Nanobody recognition of a VapC toxin from Algiphilus

The target is a VapC family toxin from a type II toxin-antitoxin system of Algiphilus.

Target sequence: MKALVVDASIIIKWFIVDDEGDREQAVRLRDAIAQERLTALAPGLALYEVGNTLGRRIPEDAPLAMSALQRMPLRLCSPEPEEIERGLTLVREHGVTFYDAVYHAMALHREGQLITADRRYIDRVAATGSATLLADWSPT

Starting nanobody sequence: QVQLQESGGGLVQAGGSLRLSCVASGRSISDAVMVWFRQAPGKERKFVAAIFLDVIKYAESVKGRFTISRDNAKNTVHLQMNSLKPEDTAVYYCHSYLLGSKPHYWGKGTQVTVSS

Backbone model:
Amino acid sequence: MKALVVDASIIIKWFIVDDEGDREQAVRLRDAIAQERLTALAPGLALYEVGNTLGRRIPEDAPLAMSALQRMPLRLCSPEPEEIERGLTLVREHGVTFYDAVYHAMALHREGQLITADRRYIDRVAATGSATLLADWSPT
Amino acid sequence: QVQLQESGGGLVQAGGSLRLSCVASGRSISDAVMVWFRQAPGKERKFVAAIFLDVIKYAESVKGRFTISRDNAKNTVHLQMNSLKPEDTAVYYCHSYLLGSKPHYWGKGTQVTVSS
């Protein structure tokens, strides 16, 4: 199985009916993960970022959404020391936040792929590799 | 738009069983919160059970007796009702919405009558 790292921007699209764009692709990714057709990872930070956004945007439904997230076969990991160091290198070289970089660093270190809806992040790190915009992702 | 159609209600003796179905059209239920409510004559609608993805919730009064389930291929939600009591007599409504979304949808209801 190919390992994917998903960030909070992807996970939020699983639960919030947003403006448009990539929700259909986010749902296809969610379903592939739920059916275990893909191996999916995220740092534990993802729970806090998603909880913060859901709690503010859909406060009445946020507990239900978080319950559903915690039942997903999404592996929440602590970053390894090498991933922390690699994330700090991304911060230094590209001017991104460590909060964003740690997802990418996990993908780089584990020879996987970051999937994100954050085009600004992608634009800043494009030459580094191992990051794919959700709009460009396909299930095969 | 989204339409919900309940079926499976009827008259049953206390201790008996019924299986309700709610068929949805106009949208897949795989992403939706699907809820059963019931309303006895002259009373408010009350929550019975809900399913969203793998999350299932029940009202305390029906735990252990009722089971909610979903068949995504048929776009249908079921409520299996066992050990029925006269207090379960009500019109049962199917209710559907997407998280954080404004349109909530209701079926027309199906009558369940439990005689003593």
């Amino acid at each position: 199985m190919k390992a994917l790292v998903v960030d909070a921007s992807i996970i939020i699209k699983w639960f919030i009916v947003d403006d448009e764009g990539d929700r259909e692709q986010a749902v296809r990714l969610r379903d592939a993960i739920a059916q275990e057709r893909l191996t999916a990872l995220a740092p534990g930070l993802a729970l806090y970022e998603v909880g913060n956004t859901l709690g503010r945007r859909i406060p009445e439904d946020a507990p239900l959404a978080m319950s559903a997230l915690q039942r997903m076969p999404l592996r929440l990991c602590s970053p390894e020391p090498e991933e922390i160091e690699r994330g700090l290198t991304l911060v230094r070289e590209h001017g991104v936040t460590f909060y964003d970089a740690v997802y990418h660093a996990m993908a780089l270190h584990r020879e996987g792929q970051l999937i994100t809806a954050d085009r600004r992040y992608i634009d800043r790190v494009a030459a580094t590799g191992s990051a794919t915009l959700l709009a460009d992702w396909s299930p095969t | 738009q989204v339409q919900l159609q309940e079926s499976g209600g009827g008259l049953v003796q206390a201790g008996g069983s019924l299986r309700l179905s709610c068929v949805a059209s106009g949208r897949s239920i795989s992403d939706a919160v699907m809820v059963w409510f019931r309303q006895a004559p002259g009373k408010e609608r009350k929550f019975v059970a809900a399913i969203f993805l793998d999350v299932i919730k029940y009202a305390e009064s029906v735990k252990g007796r009722f089971t909610i389930s979903r068949d995504n291929a048929k776009n249908t939600v079921h409520l299996q009702m066992n050990s029925l009591k006269p207090e379960d007599t009500a019109v049962y409504y199917c209710h559907s919405y997407l998280l954080g979304s404004k349109p909530h949808y209701w079926g027309k209801g199906t009558q369940v009558t439990v005689s003593s």

The site on the target is mostly helical. Phe15, Ala34, Leu64, Ala65 and Ala68 offer nonpolar surface, as do the loop residues Val17, Ile58 and Met72, while Arg23, Arg30, Asp61 and Arg71 supply charge. The nanobody meets this site with its three binding loops, CDR1, CDR2 and CDR3. Residues are numbered sequentially along each chain, not by an antibody scheme.

All structures and binding effects here are computed rather than measured, and may be mistaken. Each variant is made from the running best, initially the starting nanobody, and compared with it.

1. Asp54→Trp replaces a CDR2 residue that lies against target Arg71 and forms a backbone hydrogen bond with it. Of the two designs, the better predicted binder is the variant, which becomes the running best. The tryptophan contacts target Arg30, Ala34, Ala68, Arg71 and Met72, and hydrogen-bonds to the Ala68 backbone. Its broad ring probably covers nonpolar surface beyond the reach of aspartate.

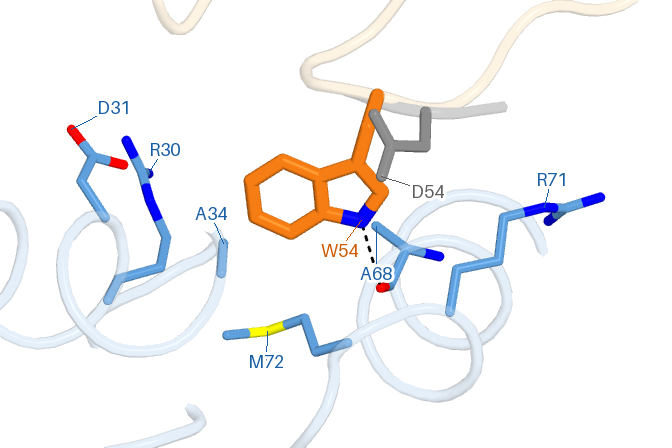
Asp54→Trp, with the old side chain in gray, the new in orange, and target residues including Arg30, Ala34, Ala68, Arg71 and Met72 in blue. Here and below, any dashes link polar atoms that lie close in one sampled model; the description keeps to bonds found in a majority of the models.

2. Tyr97→His changes a CDR3 residue that rests against target Asp61 and hydrogen-bonds to it. The mutation is predicted to be favorable for binding and is carried forward with Trp54. Histidine keeps the hydrogen bond without the close packing, while binder Leu53 loses contact with target Phe15, and binder Leu99 with target Ile58. The smaller ring may suit the carboxylate better, but the contacts do not explain the gain.

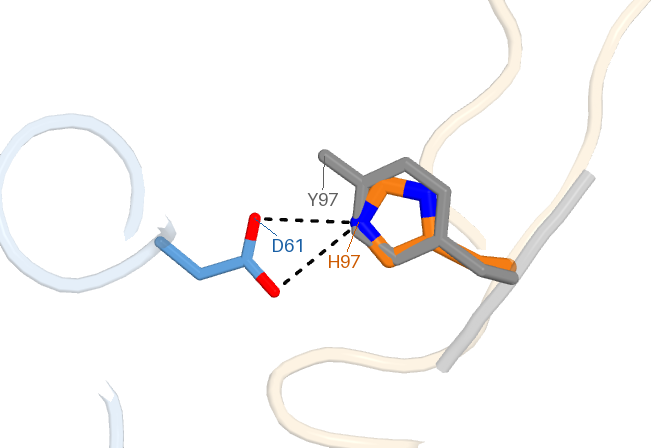
Tyr97→His beside target Asp61.

3. Trp54→Gly removes the ring that spans target Arg30, Ala34, Ala68, Arg71 and Met72. For this variant, predicted binding deteriorates sharply. Glycine only grazes Arg71, and neighboring binder Leu53 parts from Arg30. The size of the loss suggests that the surface buried by tryptophan is a major part of the interface.

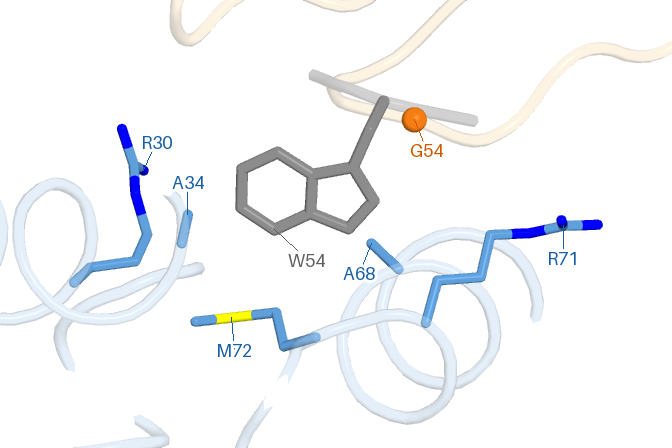
Trp54→Gly with target Arg30, Ala34, Ala68, Arg71 and Met72.

4. Trp54→Asp exchanges the same ring, and its hydrogen bond to target Ala68, for the original residue, now in the presence of binder His97. The expectation is that this weakens binding. Aspartate regains its contact and backbone hydrogen bond with target Arg71 and adds a salt bridge to it. That ion pair apparently cannot make up for broad nonpolar contact, and Trp54 stays.

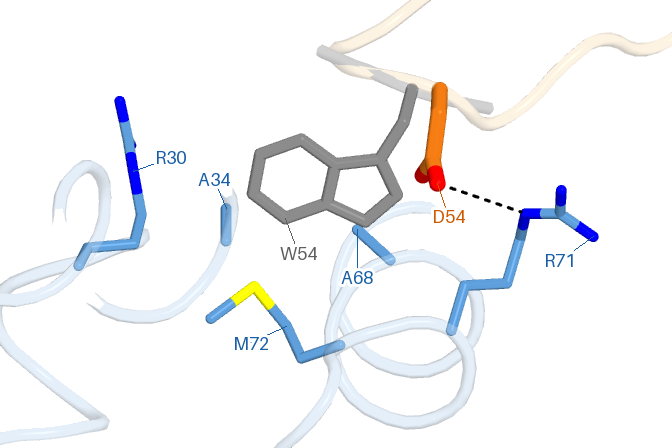
Trp54→Asp with target Arg30, Ala34, Ala68, Arg71 and Met72.

5. Phe52→Gly deletes a CDR2 side chain seated against target Phe15, Leu64 and Ala68. In this binder, the mutation is predicted to impair binding severely. Glycine retains only a faint contact with Leu64. Binder Leu53 trades target Arg30 for Phe15 and Ala68, and binder Leu99 loses target Ala65. The rearranged contacts seem a poor substitute for an aromatic ring on this hydrophobic patch.

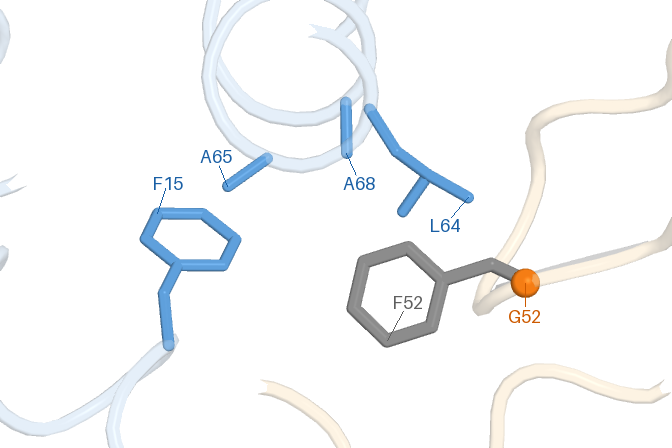
Phe52→Gly with target Phe15, Leu64, Ala65 and Ala68.

6. Asp31→Ser alters the CDR1 residue that forms salt bridges with target Arg23 and Arg30. Between the running best and this variant, the better predicted binder is the running best. Serine offers a hydrogen bond to Arg30 in place of the bridges, and binder Leu99 regains target Ile58. Lost charge or shorter reach could be responsible, and this variant alone cannot separate them.

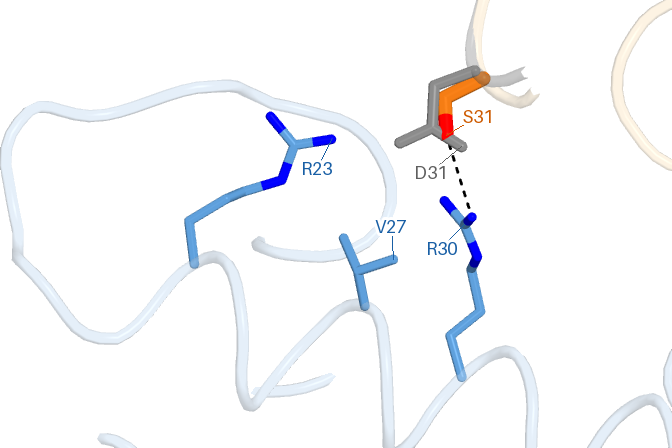
Binder Asp31→Ser with target Arg23, Val27 and Arg30.

7. Leu53→Arg replaces a CDR2 leucine that leans on target Arg30. The mutation is computed to be strongly unfavorable for binding. The variant cannot be placed reliably on the target, so its contacts are unknown. A long, positively charged side chain beside a target arginine is a plausible cause.

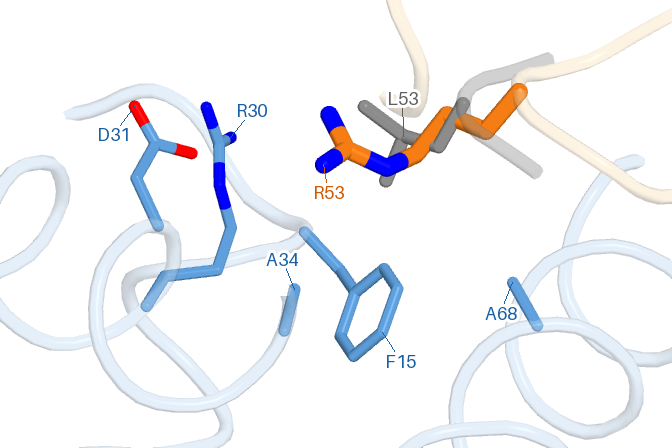
Leu53→Arg with target residues including Phe15, Arg30, Ala34 and Ala68.

8. Phe52→Leu puts an aliphatic side chain where the ring meets target Phe15, Leu64 and Ala68. For this variant, modelled binding deteriorates. Leucine keeps only Leu64, and binder Leu99 again loses target Ala65. The penalty is milder than with glycine, which suggests that nonpolar bulk helps but that covering the patch takes the full ring.

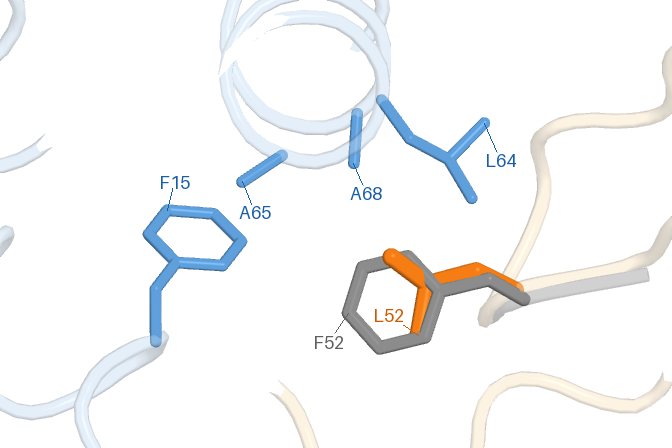
Phe52→Leu with target Phe15, Leu64, Ala65 and Ala68.

9. Val55→Ile adds a carbon to a CDR2 side chain touching target Leu64, Ser67 and Ala68. The prediction is that binding stays about the same, so valine is retained. Isoleucine keeps those contacts and reaches target Arg71, which binder Trp54 gives up, while binder Leu99 picks up target Ile58. The extra carbon may simply redistribute contact among neighbors.

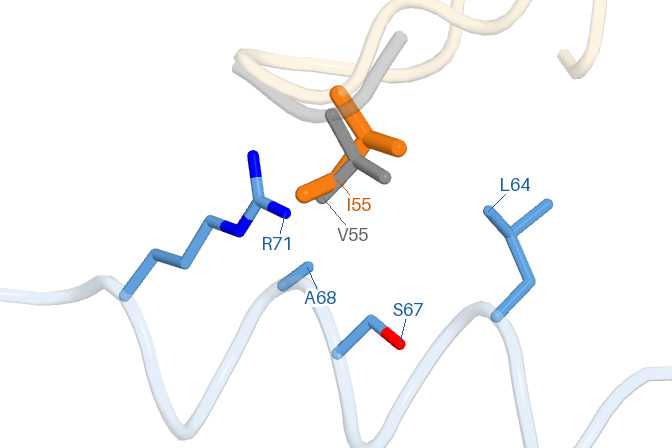
Val55→Ile with target Leu64, Ser67, Ala68 and Arg71.

10. Asp31→Asn converts the binder carboxylate that pairs with target Arg23 and Arg30 into an amide. Introduced into the running best, it has little effect on predicted binding, and aspartate stays. Asparagine, like serine, hydrogen-bonds to Arg30 without salt bridges, so the contacts do not explain why the two fare differently. The size and shape that asparagine shares with aspartate may matter more than charge.

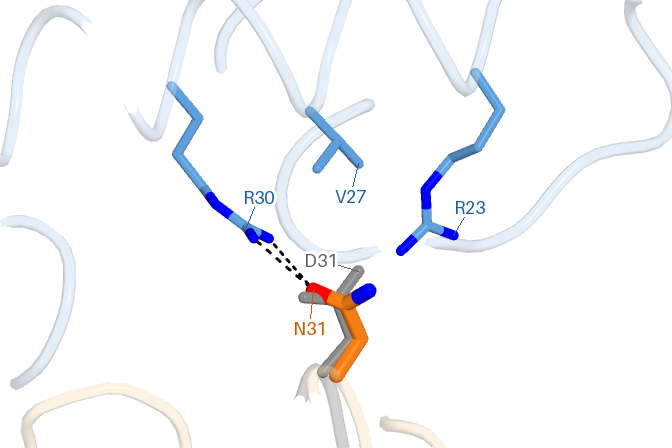
Binder Asp31→Asn with target Arg23, Val27 and Arg30.

11. Gly100→Lys adds a side chain where the CDR3 backbone hydrogen-bonds to target Asp61. Of the two designs, the running best is expected to bind better. Lysine touches target Ile16 and Ile58 and forms a salt bridge with Asp18, but it lies near the like charge of Arg57, and the backbone bond disappears. Binder Leu99 also swaps target Ala65 for Ile58. A disturbed loop fit, perhaps with charge repulsion, seems to outweigh the added contacts.

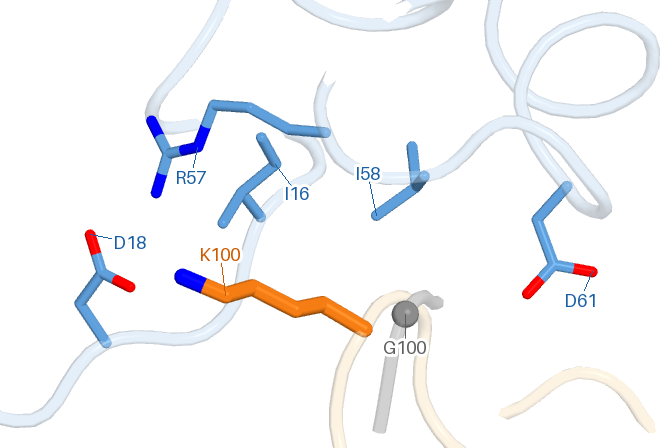
Gly100→Lys with target Ile16, Asp18, Arg57, Ile58 and Asp61.

12. Leu53→Gln places a neutral polar side chain of similar size where leucine meets target Arg30. The mutation is predicted to be highly unfavorable for binding. Glutamine merely brushes target Arg30 and Ala68, and binder Trp54 loses its packing against Ala68 while gaining a backbone hydrogen bond to target Arg71. Position 53 appears to need nonpolar character, possibly in part to seat the adjacent tryptophan.

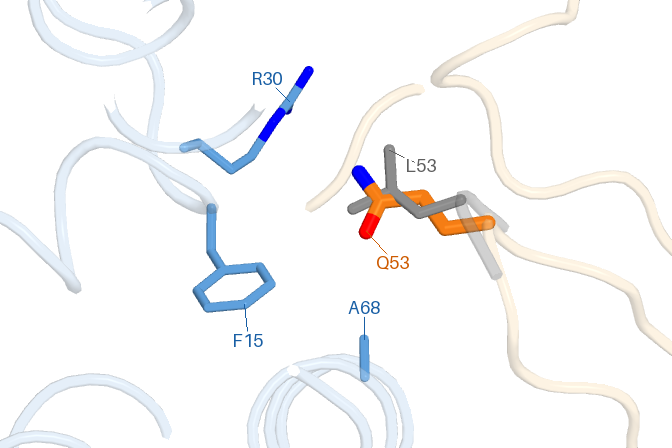
Leu53→Gln with target Phe15, Arg30 and Ala68.

13. Phe52→Ser substitutes a small hydroxyl-bearing side chain for the ring lying on target Phe15, Leu64 and Ala68. For this variant, computed binding falls steeply. Serine contacts only Leu64, binder Leu53 shifts from target Arg30 to Phe15, and binder Leu99 loses target Ala65. As with glycine, the likely cost is hydrophobic surface left poorly covered.

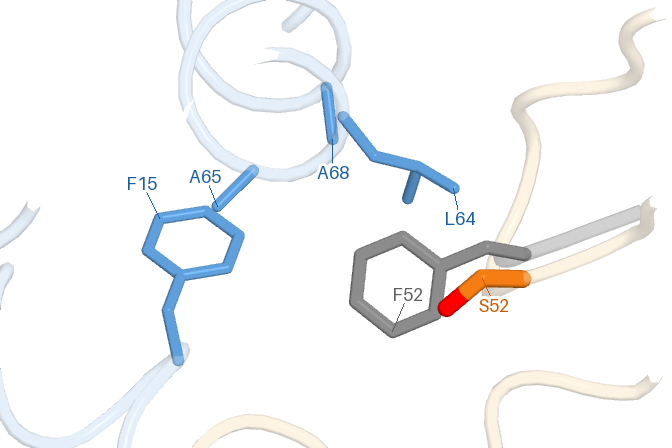
Phe52→Ser with target Phe15, Leu64, Ala65 and Ala68.

14. Gly100→Ala adds just a methyl group to the residue whose backbone bonds to target Asp61. The expectation is that this weakens binding. Alanine loses the bond and only skims target Ile16, Ile58 and Asp61, although binder Leu99 gains Ile58. A penalty for so small and uncharged a group suggests that the loop relies on the close approach or backbone freedom of glycine.

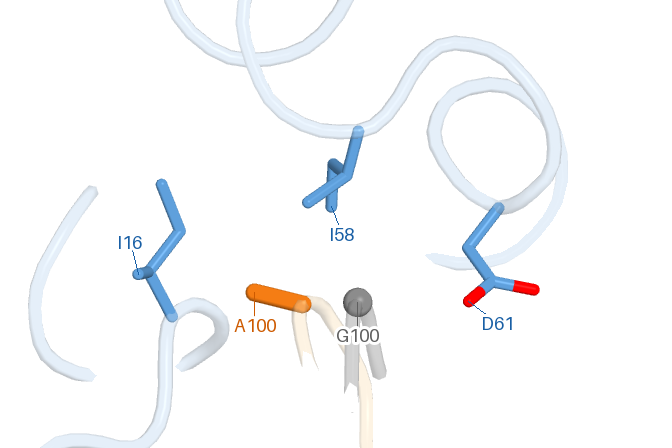
Gly100→Ala with target Ile16, Ile58 and Asp61.

15. Gly100→Leu installs a branched nonpolar side chain at the same backbone contact with target Asp61. In this binder, it greatly impairs predicted binding. Both the new leucine and binder Leu99 reach target Ile58, and binder Leu53 gains target Phe15. The backbone bond is gone, however, and binder Trp54 and Leu99 lose target Arg71 and Ala65, respectively. Bulk here probably shifts the interface well beyond CDR3.

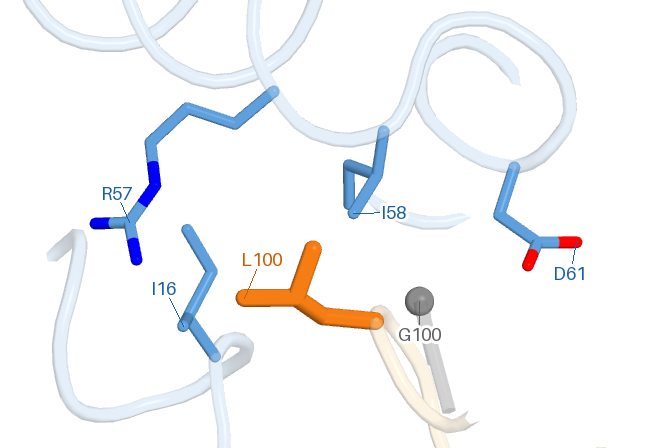
Gly100→Leu with target Ile16, Arg57, Ile58 and Asp61.

16. Leu98→Ile moves the branch point of a CDR3 side chain in marginal contact with target Val17 and Asp61. Neither design is clearly the better predicted binder, and leucine is kept. Isoleucine makes the same light contacts, and binder Leu99 gains target Ile58. The position seems too peripheral to distinguish the isomers.

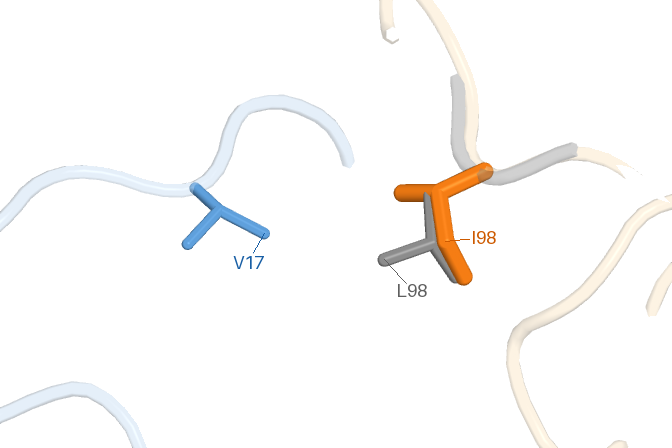
Leu98→Ile beside target Val17.

17. Leu53→Pro puts a cyclic residue in place of the leucine resting on target Arg30. The mutation is predicted to be very unfavorable for binding. No dependable bound arrangement emerges, leaving no contacts to interpret. Proline is nonpolar, but it is shorter than leucine and restricts the backbone, so it may distort the stretch of CDR2 carrying Phe52 and Trp54.

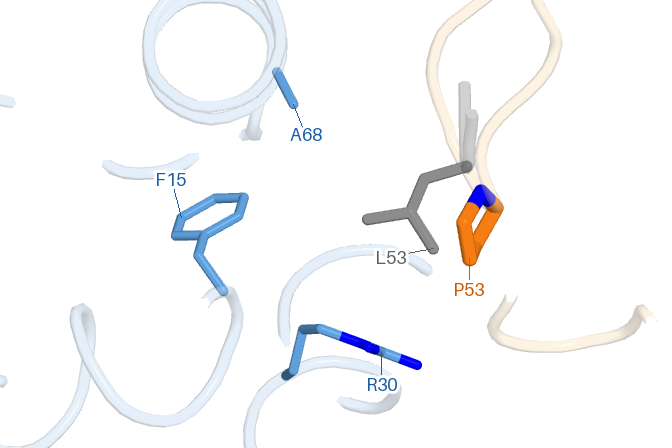
Leu53→Pro with target Phe15, Arg30 and Ala68.

18. Leu99→Met changes a CDR3 residue that contacts target Phe15, Asp61 and Ala65. For this variant, predicted binding improves, and it becomes the running best. Methionine keeps those contacts, adds target Ile58 and Leu64, and forms a backbone-to-backbone hydrogen bond with target Val17. Binder Leu53 and His97 settle against target Phe15 and Asp61, respectively, while binder Gly100 loses its bond to Asp61. The flexible, unbranched chain probably follows this surface more closely, and the Gly100 bond appears dispensable in this setting.

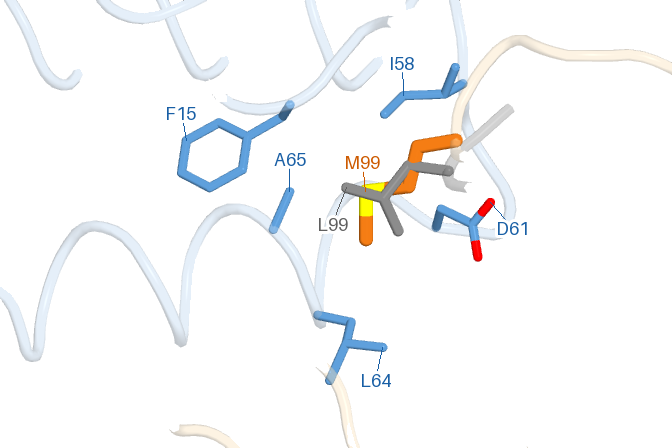
Leu99→Met with target Phe15, Ile58, Asp61, Leu64 and Ala65.

The best design overall carries Asp54→Trp, Tyr97→His and Leu99→Met. It is predicted to bind far better than the starting nanobody, and its interface is modelled with confidence.

Final sequence: QVQLQESGGGLVQAGGSLRLSCVASGRSISDAVMVWFRQAPGKERKFVAAIFLWVIKYAESVKGRFTISRDNAKNTVHLQMNSLKPEDTAVYYCHSHLMGSKPHYWGKGTQVTVSS

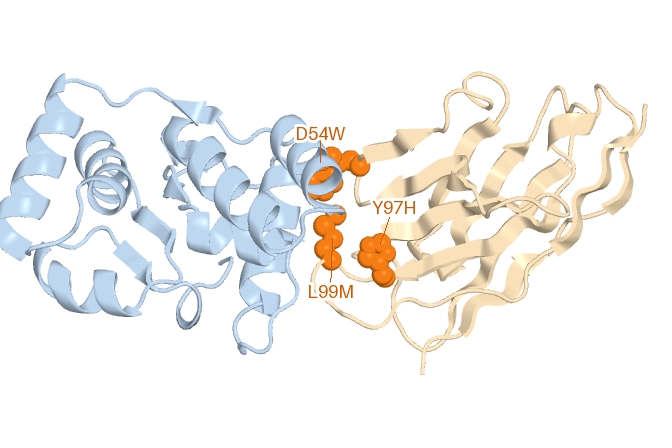
The final complex, with the target in pale blue, the binder in pale orange, and the side chains that differ from the start as orange spheres.

Against this target, the predictions favor a binder with a hydrophobic CDR2 core. Position 52 does best with phenylalanine covering target Phe15, Leu64 and Ala68, position 53 with leucine against Phe15 and Arg30, and position 54 with tryptophan extending across Ala34, Ala68 and Met72. In CDR3, they favor flexible methionine at 99 for the nonpolar surface around target Phe15 and Ile58, histidine at 97 as a hydrogen-bond partner for target Asp61, and glycine at 100.

Other binder positions allow some latitude. Aspartate and asparagine serve about equally at 31, opposite the target arginines, as do valine and isoleucine at 55, and leucine and isoleucine at 98. The predictions argue against smaller side chains at 52 or 54, polar residues or proline at 53, serine at 31, and added bulk at 100, even when that bulk brings new contacts.